# Reshaping a nanobody against phosphoglycolate phosphatase

Let's begin with a tryptophan, a broad aromatic side chain at a site crowded with charged residues. It belongs to our target, a phosphoglycolate phosphatase from Bacteroidota.

Here is the target: MKTFILFDIDGTLLFSNKADSRCFASSYEVIFGQAFPTIDWTKFPEVTDHVIFRTAFYEHFKRHPSEEERETFEEHYLAALAQVRGENPSEFREVPGAAALWRRLEADDRYLTGVATGGWQRPAALKLAHVGIPPEPPFAGYANDKFSRRDILQEAIDLARAEYEVGHIVYVGDAVWDVTTTQAMNLPLIGVRHRGDHDKLLAMGVEKVVSDYLDVEGFLNAASVGRS

And here is our starting nanobody: QVQLVESGGGSVQAGGSLRLSCAASGYLDSDTDAAWFRQAPGKGDERVAVIDIFDDTANYADSVKGRFTISQDNAKNTVYLQMNSLKPEDTALYYCASKSEYYRGYPTINWGQGTQVTVSS

Structure prediction before any mutation:
Amino acid sequence: MKTFILFDIDGTLLFSNKADSRCFASSYEVIFGQAFPTIDWTKFPEVTDHVIFRTAFYEHFKRHPSEEERETFEEHYLAALAQVRGENPSEFREVPGAAALWRRLEADDRYLTGVATGGWQRPAALKLAHVGIPPEPPFAGYANDKFSRRDILQEAIDLARAEYEVGHIVYVGDAVWDVTTTQAMNLPLIGVRHRGDHDKLLAMGVEKVVSDYLDVEGFLNAASVGRS
Amino acid sequence: QVQLVESGGGSVQAGGSLRLSCAASGYLDSDTDAAWFRQAPGKGDERVAVIDIFDDTANYADSVKGRFTISQDNAKNTVYLQMNSLKPEDTALYYCASKSEYYRGYPTINWGQGTQVTVSS
Repeated sequence: MKTFILFDIDGTLLFSNKADSRCFASSYEVIFGQAFPTIDWTKFPEVTDHVIFRTAFYEHFKRHPSEEERETFEEHYLAALAQVRGENPSEFREVPGAAALWRRLEADDRYLTGVATGGWQRPAALKLAHVGIPPEPPFAGYANDKFSRRDILQEAIDLARAEYEVGHIVYVGDAVWDVTTTQAMNLPLIGVRHRGDHDKLLAMGVEKVVSDYLDVEGFLNAASVGRS
Repeated sequence: QVQLVESGGGSVQAGGSLRLSCAASGYLDSDTDAAWFRQAPGKGDERVAVIDIFDDTANYADSVKGRFTISQDNAKNTVYLQMNSLKPEDTALYYCASKSEYYRGYPTINWGQGTQVTVSS
């Protein structure tokens, strides 16, 4: 019986939002000739790159993008991310202890590790490789063809359950939408706020919020809470 | 929304020191830069120092390098500017700012109201 530790990527395993959002917005402008809109995504029921791209595109063109348009955009965005990583690698910052924790969990037969992200697969792989985590984990969920974070998390869970008996699942995330998604799914959440408002997540009912992964035993103790 | 409040300004003789504080009403997230700007009489705004909240990496304008130090105390939600070897040309309204990136959103900048620094010959 395995414990499946399922990680978000952005804000949870690494910080790259400054460069990432810049690359996303500039690539949108280059490919479609329109400035990427300023929208408060915290007010949306689903916050994934699939939803974000389609919403911005619809704002400008009053139709939905084709898969070819999405792929052309993703290719440019991925190339822009790769260029920033090569020229300014300090813009991709590991949450302290993330890679070491991942390796510790991989070496322990009690655990499975996976990722579930609101991002697309290829950009996610670049980010994981940068921090020293396997870029294509076997148990992963991505936003390539999914609107909801629930479906993204469920994809990773289904992959793990196809190979192992999973007795406990814990999601690790940093944002308000990680809280609302896991509450709706009745999944335990460990919050990660390296520098930020720990109290915001606690006020939403998250029982455990850590600042990083340097205290491995503390993390493992938190991951055991809510086993049934 | 984060509000920023500066303190520590005042009058000092040339060669003296002052320490400015910028207290934030909430946490500054890891994806935030904090900065000190100044506006001298009859001049435009100058960014004198910037700090990356994540790792304390700092950058300075050439006019203040070696004399000014930006720092933070994340537990107190406060950013500091230590100003040493002050010169009359450092006389200005000093104000802090924070720049945060919302996920897939336009960057948001918060500004303080400023604190006056006057350096006498």

Every structure and outcome we discuss is computed, with no laboratory measurement behind it. Numbering runs sequentially along each chain, without an antibody scheme.

At the outset, the binder's CDR1 and CDR2 loops gather around target F15, R93 and R195, while CDR3 reaches toward target D20, D49 and that tryptophan, W41. Each round mutates the current lead and is compared with it.

## Round 1: F54D and E101Y

Binder F54, in CDR2, rests against target F15, R93 and H194. Binder E101, in CDR3, makes a backbone hydrogen bond with target N17. With F54D and E101Y, the binder is predicted to bind far less tightly. No reliable pose emerges. Losing the aromatic packing may be costly, but we cannot separate the two mutations.

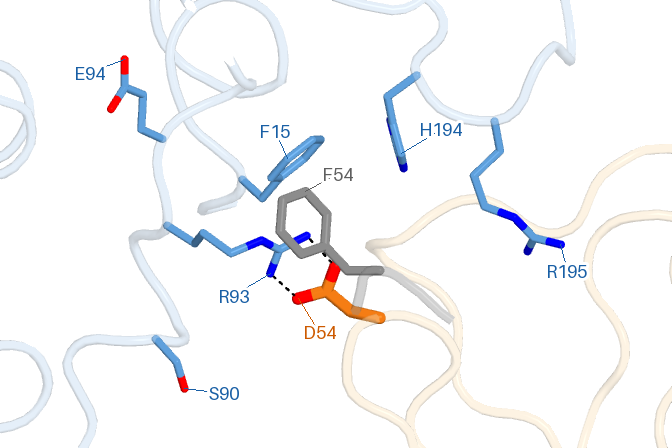
F54D beside target F15, R93 and H194, with the old side chain gray, the new one orange and target residues blue. Throughout, dashed lines are the polar contacts of just the one model drawn; the discussion ignores those that don't recur across predictions.

## Round 2: D31M

Binder D31, in CDR1, only grazes target F15, N17 and K18. The predicted effect of D31M on binding is negative. The variant's placement is uncertain, and such faint contacts don't explain the loss. We keep the starting design.

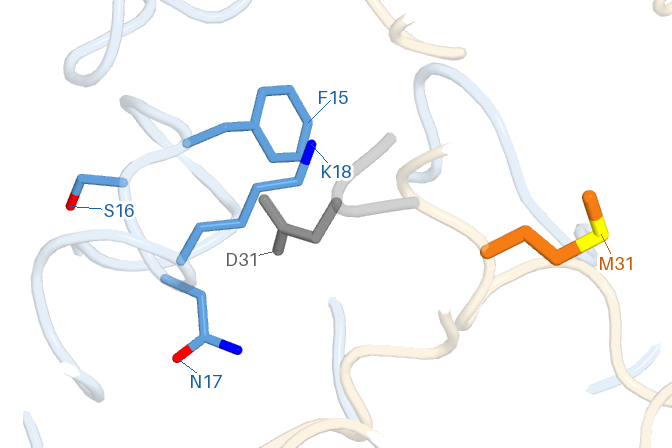
D31M, overlaid on the earlier pose, near target F15, N17 and K18.

## Round 3: D29N

Binder D29, also in CDR1, forms a salt bridge with target R193. The computed effect of D29N on binding, judged against the current lead, is an improvement, so we carry it forward.

The neutral amide gives up that bridge and merely brushes target R195. Elsewhere, binder F54 gains a backbone hydrogen bond with target H194, and binder Y103 meets target D10, although binder E101 loses its bond to target N17. Perhaps releasing the bridge lets the other loops settle better.

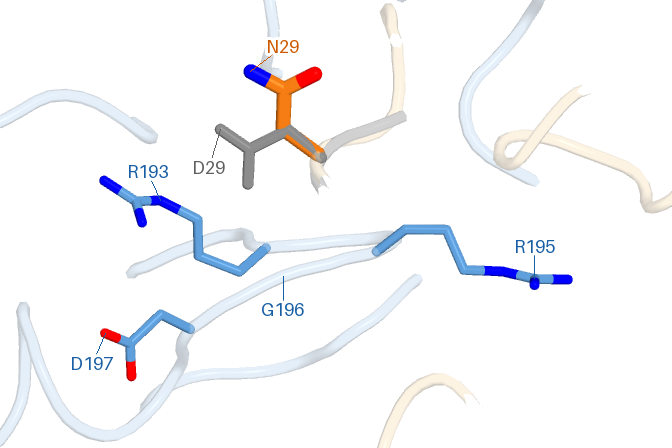
D29N near target R193 and R195.

## Round 4: T32D and Y103L

Binder T32, in CDR1, skims target K18. Binder Y103, in CDR3, lies against target D10, N17 and I52 and hydrogen-bonds to D49. By prediction, combining T32D and Y103L probably makes little difference to binding, and the lead stands.

The aspartate still only skims target K18. The leucine finds target W41 and W177, so new hydrophobic packing may offset the tyrosine's lost contacts.

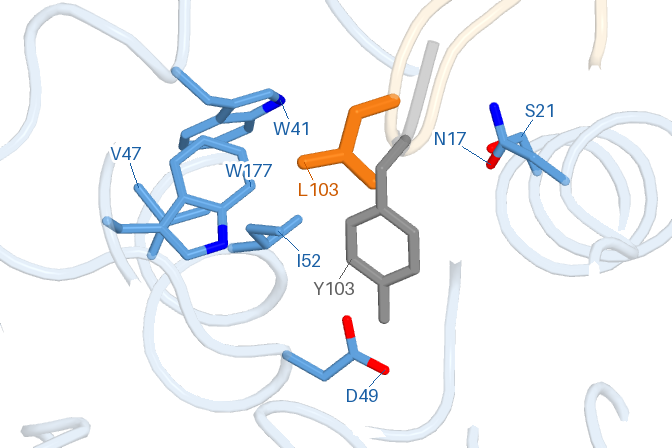
Y103L among target W41, D49, I52 and W177.

## Round 5: E101W and Y106P

In CDR3, binder E101 leans on target K18, and binder Y106 on target T38. With E101W and Y106P, the modelled binder appears to bind more tightly. Both enter the lead.

The tryptophan spans target N17 and K18, while the proline retains T38. Binder D52 gains a salt bridge to target K18, though CDR2 loses three polar links to target H194 and R195. Broader packing or a stiffer loop could explain the gain; neither mutation earns the credit alone.

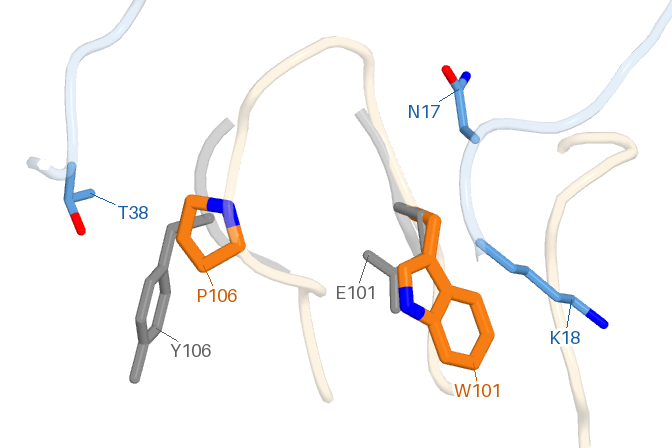
E101W and Y106P with target N17, K18 and T38.

## Round 6: D52W and G105N

Binder D52, in CDR2, now pairs with both K18 and R93 of the target. Binder G105, in CDR3, scarcely reaches target S21. The predicted effect of D52W and G105N on binding is strongly negative, and we keep neither.

The tryptophan lies against the same two basic residues but cannot balance their charge, a plausible cause. The asparagine makes only glancing contact with target S21, I39 and W41.

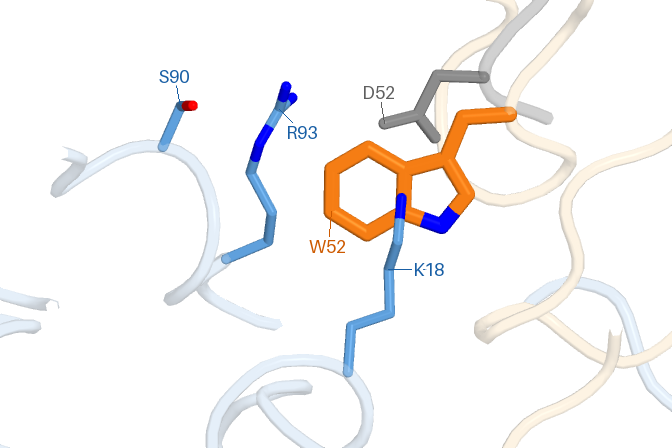
D52W beside target K18 and R93.

## Round 7: F54Y and W101A

Binder F54 sits against target F15, R93 and H194, and binder W101 covers target N17 and K18. Against the current lead, the computed effect of F54Y and W101A on binding is a large reduction. We have no dependable pose, and the lead stays. Stripping away the tryptophan's rings seems more disruptive than adding a hydroxyl, but this round alone cannot tell us.

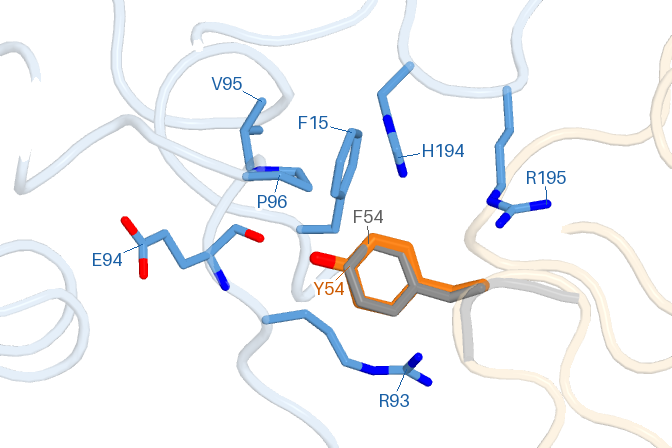
F54Y, overlaid on the earlier pose, near target F15, R93 and H194.

## Round 8: W101D and Y103T

Again binder W101 starts on target N17 and K18, while binder Y103 contacts target D10, I52, W177 and D49. Together, W101D and Y103T are expected to impair binding severely, so we drop them. The variant cannot be placed reliably. Two small polar side chains may leave CDR3 too little packing surface.

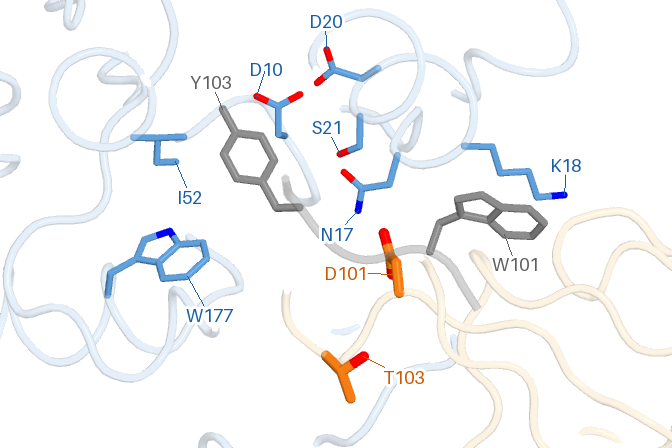
W101D and Y103T, overlaid on the earlier pose, near target N17, K18, I52 and W177.

## Round 9: F54R

Now take binder F54 alone, on target F15, R93 and H194. With F54R, the binder is predicted to hold the target far less tightly.

The arginine still touches target F15, but brings positive charge close to target K18 and R93. Repulsion probably outweighs the salt bridges gained by binder D55 and D56, and CDR1 loses some packing too. We keep phenylalanine.

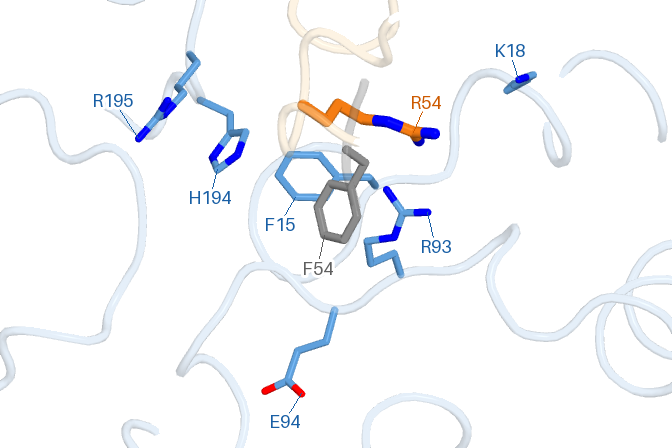
F54R among target F15, K18 and R93.

## Round 10: S30D and F54Y

Binder S30, in CDR1, shares target F15 with binder F54, which also meets target R93 and H194. The modelled effect of S30D and F54Y on binding is roughly neutral, leaving the lead unchanged.

Yet the aspartate adds a salt bridge to target R195 and hydrogen bonds, and the tyrosine bonds to the backbone of target E94. The cost of pulling polar groups out of water may cancel those gains.

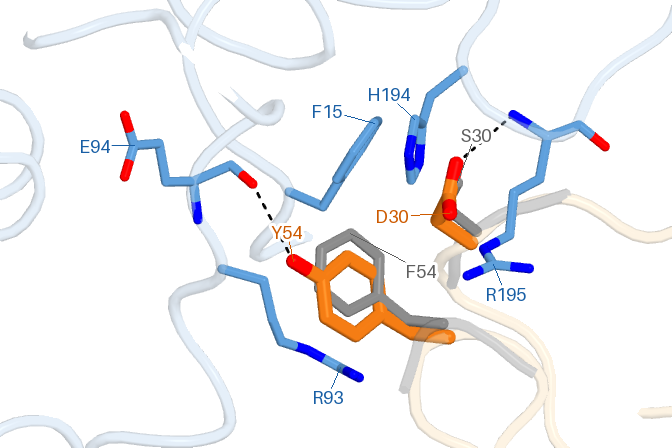
S30D and F54Y with target F15, E94, H194 and R195.

## Round 11: Y103H and R104N

Binder Y103 hydrogen-bonds to target D49. Its neighbour R104 forms salt bridges with target D20 and D49, lies against F24 and I52, and hydrogen-bonds to Y77. The predicted effect of Y103H and R104N on binding, relative to the current lead, is a steep reduction, and both are set aside.

No trustworthy pose remains. Since position 103 has tolerated leucine, the missing arginine is our likelier suspect.

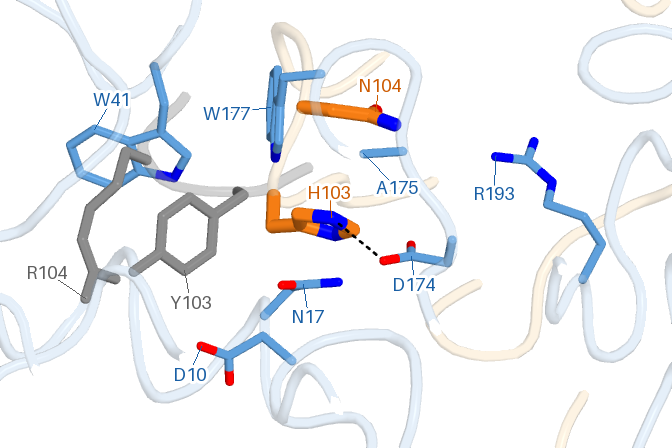
Y103H and R104N with target D10, N17, W41 and W177.

## Round 12: S30G and R104G

Binder S30 touches target F15, and binder R104 engages target D20 and D49. In the prediction, S30G with R104G greatly impairs binding, so the lead holds. Again the pose is unresolved. Glycine removes the arginine's charge and packing, which probably matters, though greater flexibility in either loop could contribute.

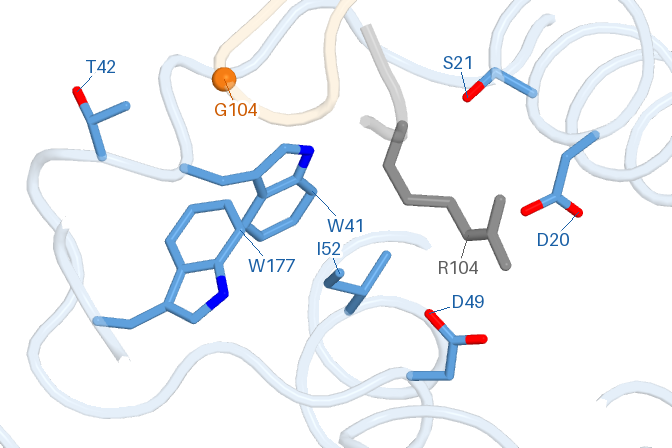
R104G, overlaid on the earlier pose, near target D20, W41 and D49.

## Round 13: F54Y

We return to binder F54 and its target partners F15, R93 and H194. With F54Y, the modelled binder appears to bind about as tightly, and phenylalanine stays.

The ring keeps all three partners, and added hydrogen bonds, including one to the backbone of target E94, bring no evident benefit. This points to W101A as the source of the loss in round 7.

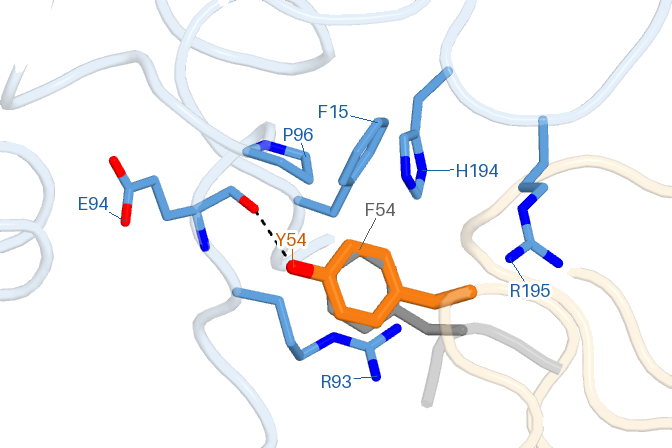
F54Y among target F15, R93, E94 and H194.

## Round 14: D52W and Y102F

Binder D52 bridges target K18 and R93, while binder Y102, in CDR3, has a backbone hydrogen bond with target S21. The computed effect of D52W and Y102F on binding is sharply negative, and we discard the pair.

There is no reliable pose to inspect. Both variants containing D52W fare badly, suggesting that lost charge or added bulk hurts here, although that mutation is never isolated.

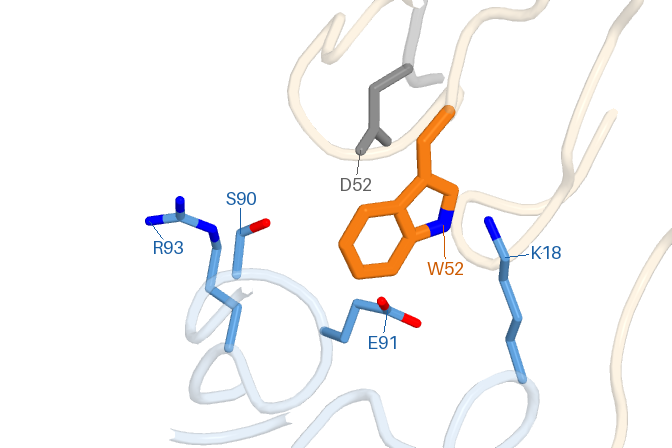
D52W near target K18, E91 and R93.

## Round 15: D33Q and G105Y

Binder D33, in CDR1, forms a salt bridge with target K18, and binder G105 just brushes target S21. Judged against the current lead, the predicted effect of D33Q and G105Y on binding is an improvement. We adopt both.

The glutamine has no lasting target contact, and binder D52 also loses its bridge to target K18. However, the tyrosine settles onto target T38 and I39, and CDR1 gains packing on target F15 and R195. The added surface may outweigh the lost bridges, though either mutation could be responsible.

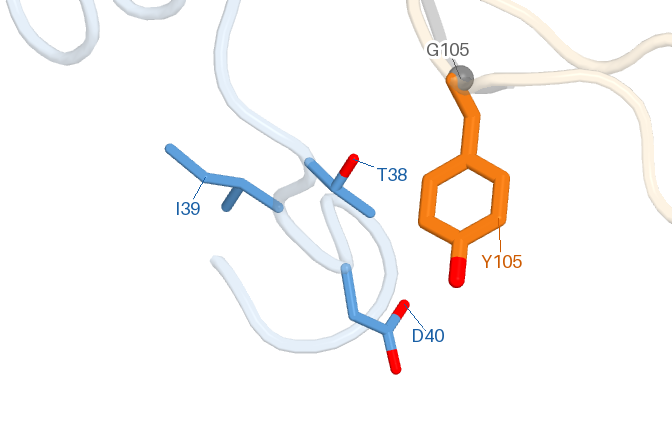
G105Y beside target T38, I39 and D40.

## D29N, D33Q, E101W, G105Y and Y106P together

These five mutations give our best design: QVQLVESGGGSVQAGGSLRLSCAASGYLNSDTQAAWFRQAPGKGDERVAVIDIFDDTANYADSVKGRFTISQDNAKNTVYLQMNSLKPEDTALYYCASKSWYYRYPPTINWGQGTQVTVSS

It is predicted to bind far better than the starting nanobody, with moderate confidence in the modelled interface.

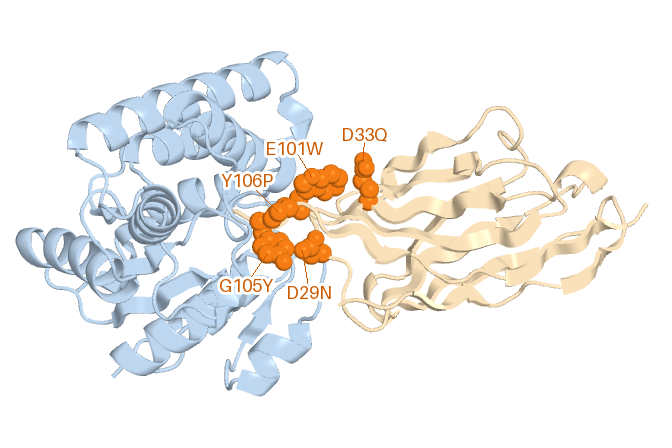
The whole complex, with the target pale blue, the binder pale orange and side chains that differ from the start as orange spheres.

So what does this target want? In the binder's CDR3, the predictions favor arginine at 104, facing target D20 and D49, and tryptophan at 101, across target N17 and K18. Position 103 seems to need a sizeable packing side chain, such as tyrosine or leucine. Tyrosine at 105 and proline at 106 appear to suit the patch around target T38, though each arrives with another mutation.

In CDR2, the predictions favor an aromatic ring at 54 against target F15, and a small acidic residue at 52 beside target R93. In CDR1, neutral asparagine at 29 is preferred even at the cost of a salt bridge. They argue against positive charge at 54 and shrinking 101 and, on evidence from paired mutations, against bulk at 52 or removing the arginine at 104.